# Tuning a minibinder against a bacterial tyrosine phosphatase

The target is a protein-tyrosine-phosphatase from Vagococcus, or possibly one domain of it. The binding site spans loops and helices and mixes aromatic side chains with charged ones, many of them acidic.

Target sequence: MTKKVLIVCLGNICRSPMAEAMLRHRIEERGLSDKIEVSSRATSNWNVGQAPHAGTRKKLAEYQIDDSGIFSEQIKSEDFETYDIILGMDKQNIKDLKRMAPLQTHDKIHLYLSVLDNQSVSEVPDPYYTGDFDETYQLLDKATNHWLDEWENE

The starting minibinder has 69 residues and two helices: SNKLLKMIEKPLERFLEELKHFFEKHRHRHHHHHHDKEEAKRELKEIFEHGIQRLKKIFRYSQRKLAEQ

Computed backbone of the complex, before any changes:
């Protein structure tokens, strides 16, 4: 049985595409491609159809992480049934997701950084507004490795 | 500083765009139904809440970066 992971942010061009590409890359490095699948979605329709933001693509390229085939898509009601775990970037994402989600699927919805025990920042900053793609990458990278450690030991 | 002012330009532009879209969406609506009026109020509240939260996150980010410098 393949674990289906969904990563969500507001626009699906900065944070969630970065996390999707990074997680997919790490899944391949660990030999887990037959056990874990990842996709990403937006809570909004603002950027549907767009490739990742140039800042996200540049940051991923600096780490030799492929972002091919990632385009912004808005989350749909069937996604809450399809995916086993749904990870939002900030508390507003969680609020919006729970407003859309059937009540029985709310237990699938978590903050991306919730896997980290002692973190001074509980939300992934939106580099669309901060301009800081490096901090966003570093936080996502740390959490991504912790999620994979958990899922690998399941 | 000039750096902080540049960082809030995009959130402000987004806020204004959301308001523009809201008023265009509701320009010709007839609020004959109580439900439609309540839905519009909730949508407007969410636009303001999202805008405020974006600004708060920008200020928190700026404060953290100053403390790290």
């Amino acid at each position: 049985m393949t674990k289906k992971v969904l990563i969500v942010c507001l626009g699906n061009i900065c944070r969630s595409p970065m996390a999707e590409a990074m997680l997919r890359h790490r899944i391949e490095e660990r030999g887990l491609s037959d056990k874990i699948e990842v996709s990403s979605r937006a809570t909004s329709n603002w950027n549907v159809g767009q490739a990742p933001h140039a800042g996200t693509r540049k940051k991923l390229a600096e780490y030799q992480i492929d972002d091919s085939g990632i385009f912004s898509e808005q989350i749909k009601s069937e996604d809450f049934e399809t995916y086993d775990i749904i990870l939002g970037m900030d508390k507003q994402n969680i609020k919006d997701l729970k407003r859309m989600a059937p009540l029985q699927t709310h237990d699938k919805i978590h903050l991306y950084l919730s896997v980290l025990d002692n973190q001074s920042v509980s939300e992934v900053p939106d580099p669309y507004y901060t301009g800081d793609f490096d901090e966003t990458y570093q936080l996502l990278d740390k959490a991504t490795n912790h999620w994979l450690d958990e899922w690998e030991n399941e | 500083s000039n750096k902080l002012l540049k960082m809030i330009e995009k959130p402000l532009e987004r806020f204004l765009e959301e308001l523009k879209h809201f008023f265009e969406k509701h320009r010709h609506r007839h609020h004959h139904h109580h439900h439609d009026k309540e839905e519009a109020k909730r949508e407007l509240k969410e636009i303001f809440e999202h805008g405020i939260q974006r600004l708060k996150k920008i200020f928190r980010y700026s404060q953290r970066k100053l403390a790290e410098q």

Binder helix 1 meets target W46, Y128 and Y129. Helix 2 runs from target R99, K95 and Q92, past D90 and E123, to D132 and E135.

Every structure and binding outcome here is computed, and none comes from an experiment. Each candidate is built on and compared with the baseline, the best design so far. Substitutions always refer to the binder.

## 1. E18Q

Binder E18 rests against target W46. If the E18Q candidate were made, would it lose grip on the target?

No, its predicted grip stays about the same, and the baseline is unchanged. Q18 still meets target W46, and binder H50 gains contact with target D96. The charge at position 18 seems to matter little.

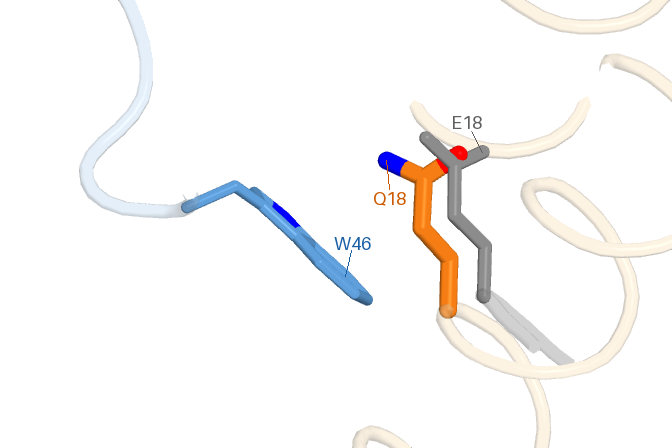
E18Q beside target W46, with the old side chain gray, the new one orange and the target's residues blue. Here and below, any dashes link polar atoms that lie close in one sampled model; a bond that most other predictions lack is treated as absent in the text.

## 2. R64K

Binder R64 lies against target V121 and forms a salt bridge with target E135. Is R64K harmful or helpful to the complex?

Harmful, by prediction, and no reliable bound structure emerges. Lysine keeps the charge, so arginine's longer reach and broad, flat tip are probably what count. R64 stays.

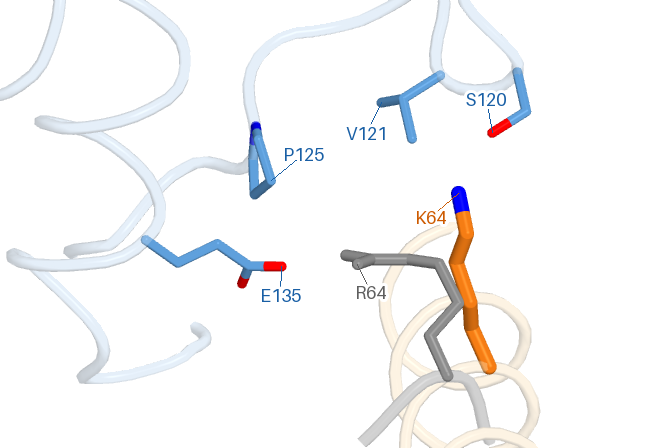
R64K with target V121, P125 and E135.

## 3. R14G+H50L+Y61K

Binder R14 touches target W46, H50 hydrogen-bonds to target Q92, and Y61 lies on target T130 and D132, hydrogen-bonding to the latter. Is R14G+H50L+Y61K a stronger binder than the baseline, or a weaker one?

A weaker one is predicted, with no clear placement, so it is dropped. Glycine may loosen helix 1, and the other substitutions may cost hydrogen bonds, but their effects cannot be separated.

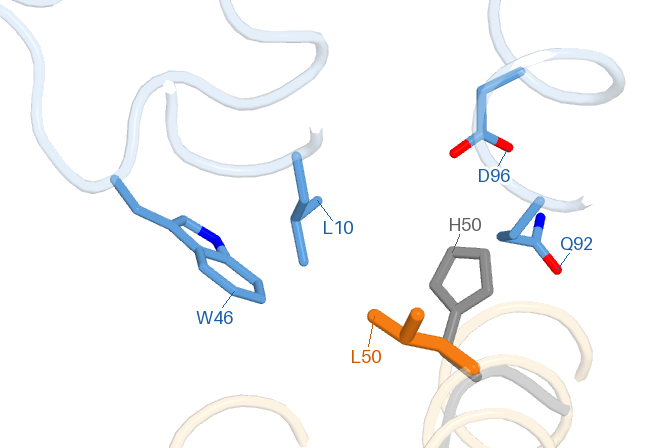
H50L, laid onto the earlier design's pose, with target L10, W46, Q92 and D96.

## 4. Y61H

Binder Y61 sets its ring against target T130 and D132. Does Y61H alone improve binding?

No, it is a computed regression with an uncertain bound geometry, and Y61 remains. Histidine is also aromatic and polar, but may be too short to reproduce the hydrogen bond to target D132.

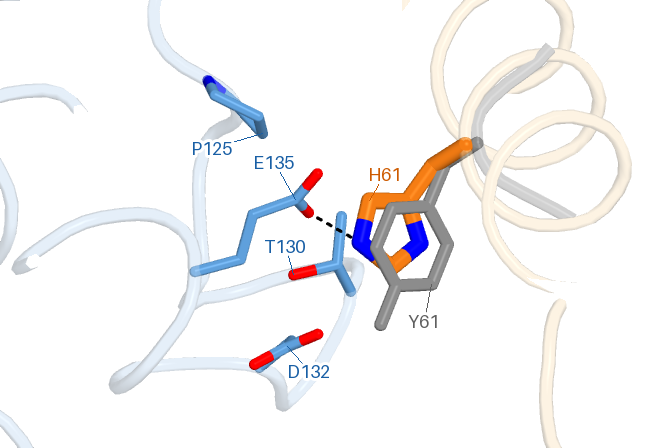
Y61H with target P125, T130, D132 and E135.

## 5. K10Y

On helix 1, binder K10 lies along target Y128 and Y129. Would a K10Y candidate lose grip?

Yes, its grip is expected to loosen, so K10 stays. The new contacts cannot be read reliably. A slender, flexible lysine may fit beside these rings where another ring does not.

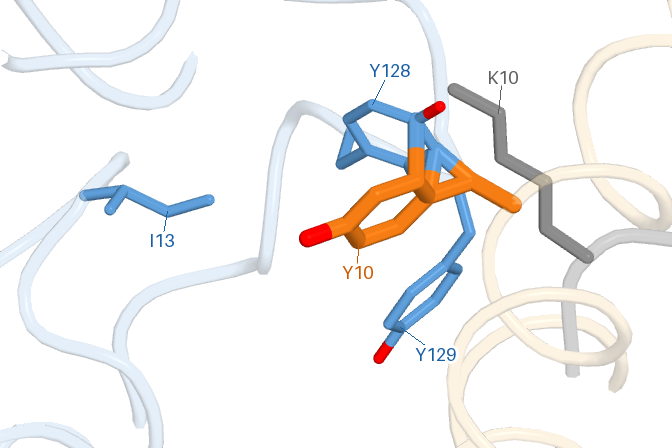
K10Y with target I13, Y128 and Y129.

## 6. R14Q

A helical turn further on, binder R14 leans on target W46. Does R14Q harm or help the complex?

It helps in the prediction and becomes the baseline. Q14 keeps the contact with target W46 and also touches and hydrogen-bonds to target Y129. The shorter, neutral amide apparently suits the space between these aromatic residues.

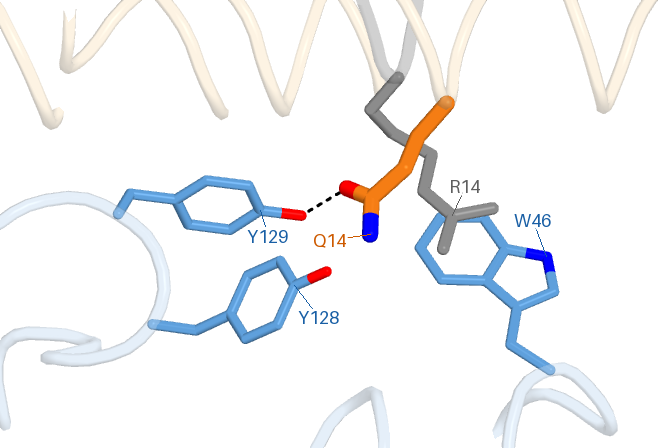
R14Q with target W46, Y128 and Y129.

## 7. R54H

Binder R54 reaches from helix 2 to target Y129. Which better describes R54H, a stronger binder than the baseline or a weaker one?

A much weaker one is predicted, without a dependable pose, and R54 is kept. Histidine is shorter and mostly uncharged, so it may both miss the ring and poorly complement nearby target D126.

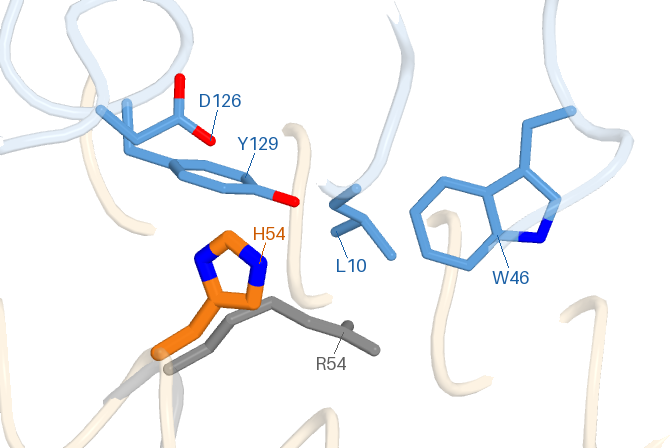
R54H, laid onto the earlier design's pose, with target L10, W46, D126 and Y129.

## 8. K10I

In this baseline, binder K10 touches target Y128 and Y129 and hydrogen-bonds to the former's backbone. Is K10I an improvement?

No, predicted binding worsens and the placement becomes doubtful, so the baseline holds. Isoleucine's side chain cannot make that bond. Since tyrosine also fares poorly, lysine's flexible chain and charged tip both seem useful.

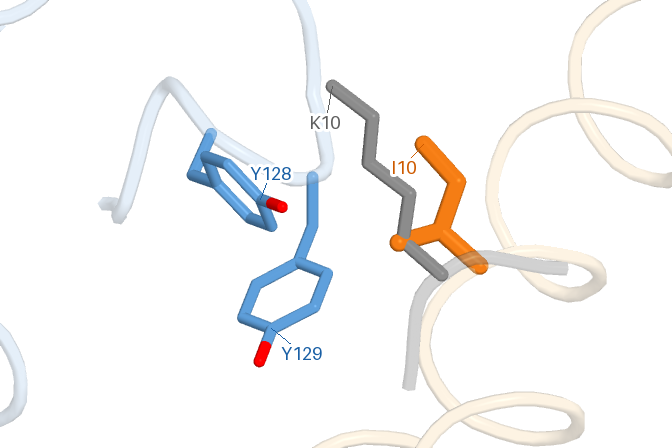
K10I with target Y128 and Y129.

## 9. K57M

Binder K57 forms salt bridges with target D90 and E123. If K57M were made, would its grip loosen?

No, its modelled grip tightens greatly, and it becomes the baseline. M57 settles against target P125, D126, Y129 and T130. Binder Y61 gains contact with target E135, while binder Q14 loses its hydrogen bond to target Y129. Burying a flexible, nonpolar side chain probably repays more than the salt bridges, whose charges are also well satisfied by water.

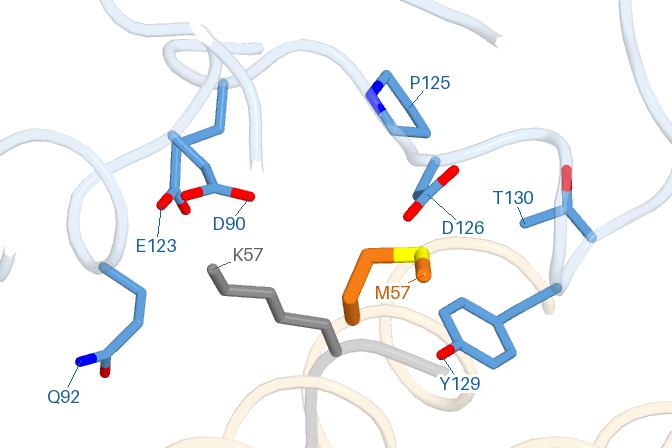
K57M with target D90, E123, P125, D126, Y129 and T130.

## 10. R54F

Binder R54 now hydrogen-bonds to target Y129 as well as lying against it. Is R54F harmful or helpful?

Very harmful, according to the prediction, which leaves the binding arrangement unresolved. Phenylalanine offers a flat surface but neither charge nor a hydrogen-bonding group, suggesting that surface contact alone is insufficient here. R54 stays.

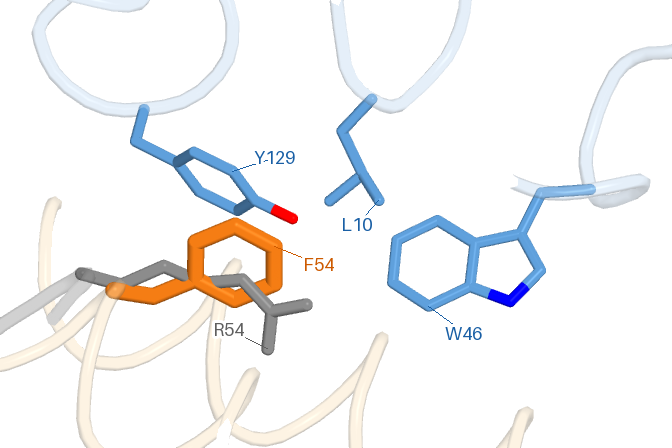
R54F with target L10, W46 and Y129.

## 11. Q53H

Binder Q53 touches target Q92. Does Q53H make a stronger binder or a weaker one?

A stronger one is predicted, and it is carried forward. H53 keeps target Q92, adds target D90 and hydrogen-bonds to target E123, although binder Q14 slips off target W46. The ring plausibly helps by engaging the acids that binder K57 once paired with.

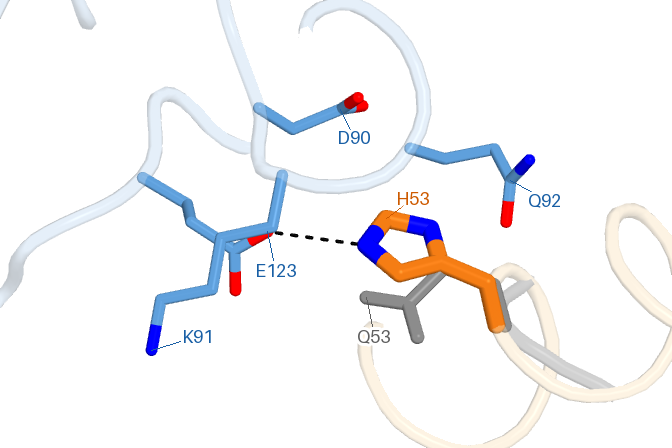
Q53H with target D90, K91, Q92 and E123.

## 12. H53P

Binder H53 sits within helix 2, facing target D90, Q92 and E123. Does H53P represent an improvement?

No, it is a large computed regression with no trustworthy pose, and H53 remains. Proline cannot offer the hydrogen bond and, lacking a backbone amide hydrogen, probably distorts the helix that carries most of the interface.

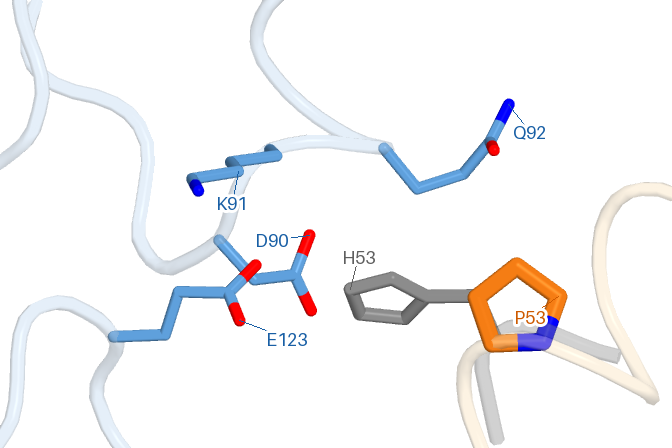
H53P with target D90, K91, Q92 and E123.

## 13. E18I+E49S+K65V

Binder E18 touches target W46. Binder E49 forms salt bridges with target K95 and R99, near the like charge of D96, and binder K65 pairs with target D132 and E135. Would E18I+E49S+K65V lose grip?

Yes, its predicted grip loosens sharply, its placement is unclear, and it is discarded. Losing salt bridges at both ends of the site is a plausible cause, though no single substitution can be blamed.

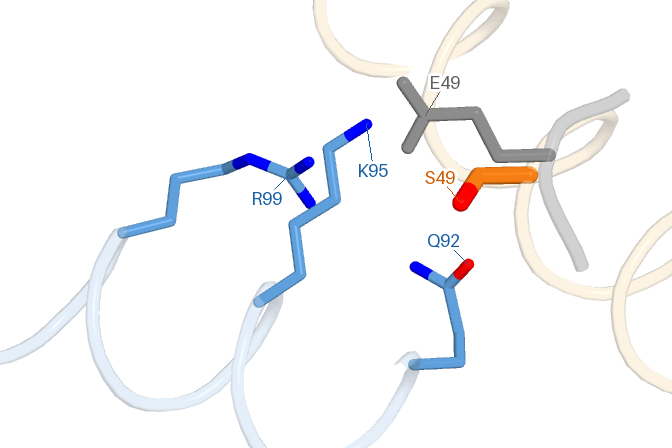
E49S, laid onto the earlier design's pose, with target Q92, K95 and R99.

## 14. E49H+Y61F+R64Q

Binder E49 pairs with target K95 and R99, Y61 hydrogen-bonds to target D132, and R64 pairs with target E135. Does E49H+Y61F+R64Q harm or help?

It does great harm in the prediction and yields no convincing complex, so the baseline stands. The lost charges and missing hydroxyl may all contribute. This agrees with R64K and Y61H, without revealing each substitution's share.

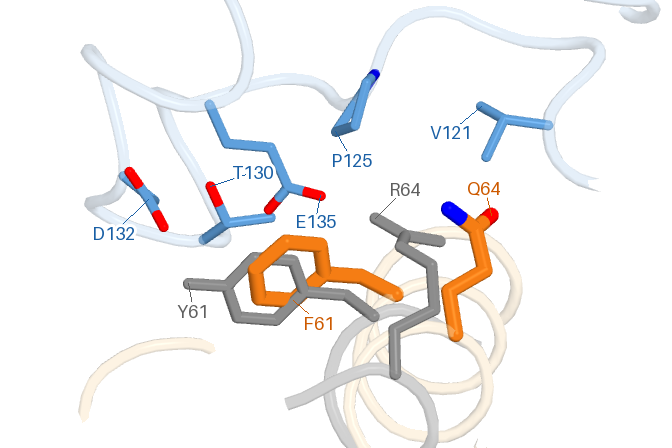
Y61F+R64Q with target V121, T130, D132 and E135.

## 15. H21R+H26Q+E46I

Binder H21 and H26, on helix 1, make no lasting contact with the target, while binder E46 forms a salt bridge with target R99. Is H21R+H26Q+E46I a stronger binder or a weaker one?

A stronger one, as modelled, and all three substitutions join the baseline. R21 only grazes target W46, Q26 stays out of the interface, and I46 lies against target R99 without the salt bridge. Binder E49 gains a hydrogen bond to target Q92. Isoleucine may suit the nonpolar stem of that target arginine, but the credit belongs to the set.

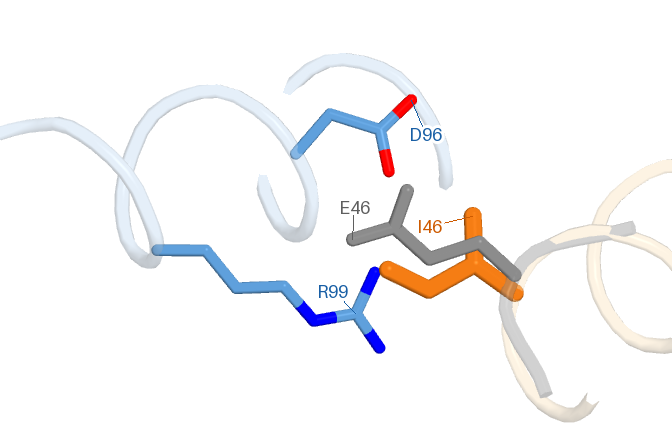
E46I with target D96 and R99.

## 16. R54E

Binder R54 still touches and hydrogen-bonds to target Y129. Does R54E improve binding?

No, predicted binding falls, and R54 is retained. E54 touches target Y129 without the hydrogen bond and brings negative charge near target D90 and D126. Binder M57 trades target P125, D126 and Y129 for E123. Repulsion and this displacement likely outweigh a new hydrogen bond from binder E18 to target W46.

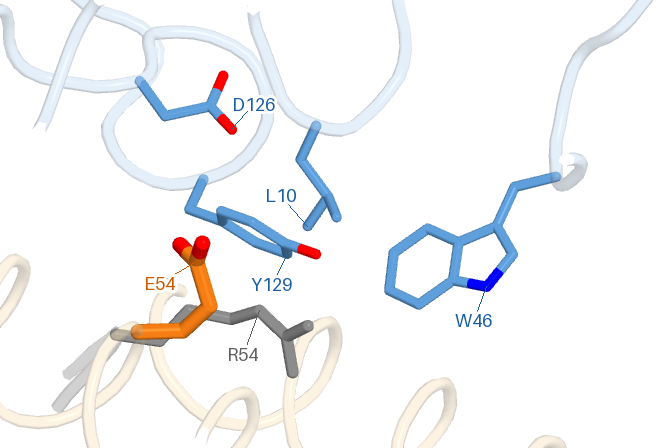
R54E with target L10, W46, D126 and Y129.

## The final design and its lessons

The best design is candidate 15, which carries R14Q+H21R+H26Q+E46I+Q53H+K57M. It is predicted to bind far better than the start, with a confidently modelled interface.

Final sequence: SNKLLKMIEKPLEQFLEELKRFFEKQRHRHHHHHHDKEEAKRELKIIFEHGIHRLKMIFRYSQRKLAEQ

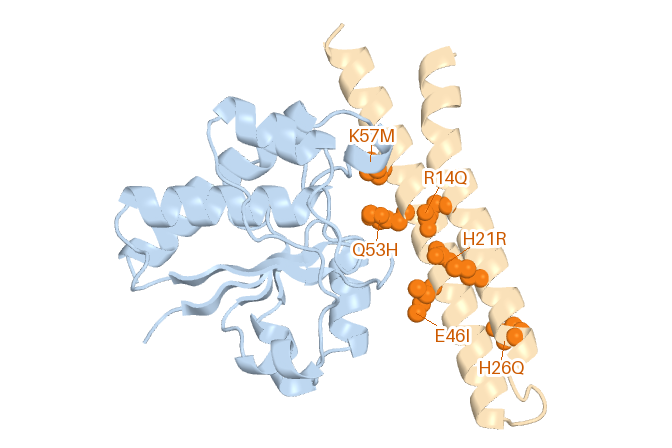
The final complex, with the target pale blue, the binder pale orange and the side chains that differ from the start as orange spheres.

The predictions favor a binder that surrounds target Y129, here with K10, P11, R54, M57 and I58. A flexible, nonpolar methionine is strongly preferred to lysine at binder position 57. Neutral glutamine suits position 14 beside target W46, and histidine at 53 engages target D90 and E123. Position 18 accepts an acid or an amide, while isoleucine at 46 is supported only as part of a set.

They also favor keeping binder K10 for the backbone of target Y128, binder R54 for its charge and hydrogen bond, and binder Y61 and R64 for the acidic patch at target D132 and E135. The salt bridges of binder E49 and K65 look useful, though that evidence comes only from combined substitutions.

The computed outcomes argue against shortening binder residues 61 or 64, trading K10 or R54 for uncharged side chains, placing an acid at 54, or putting proline at 53 within helix 2.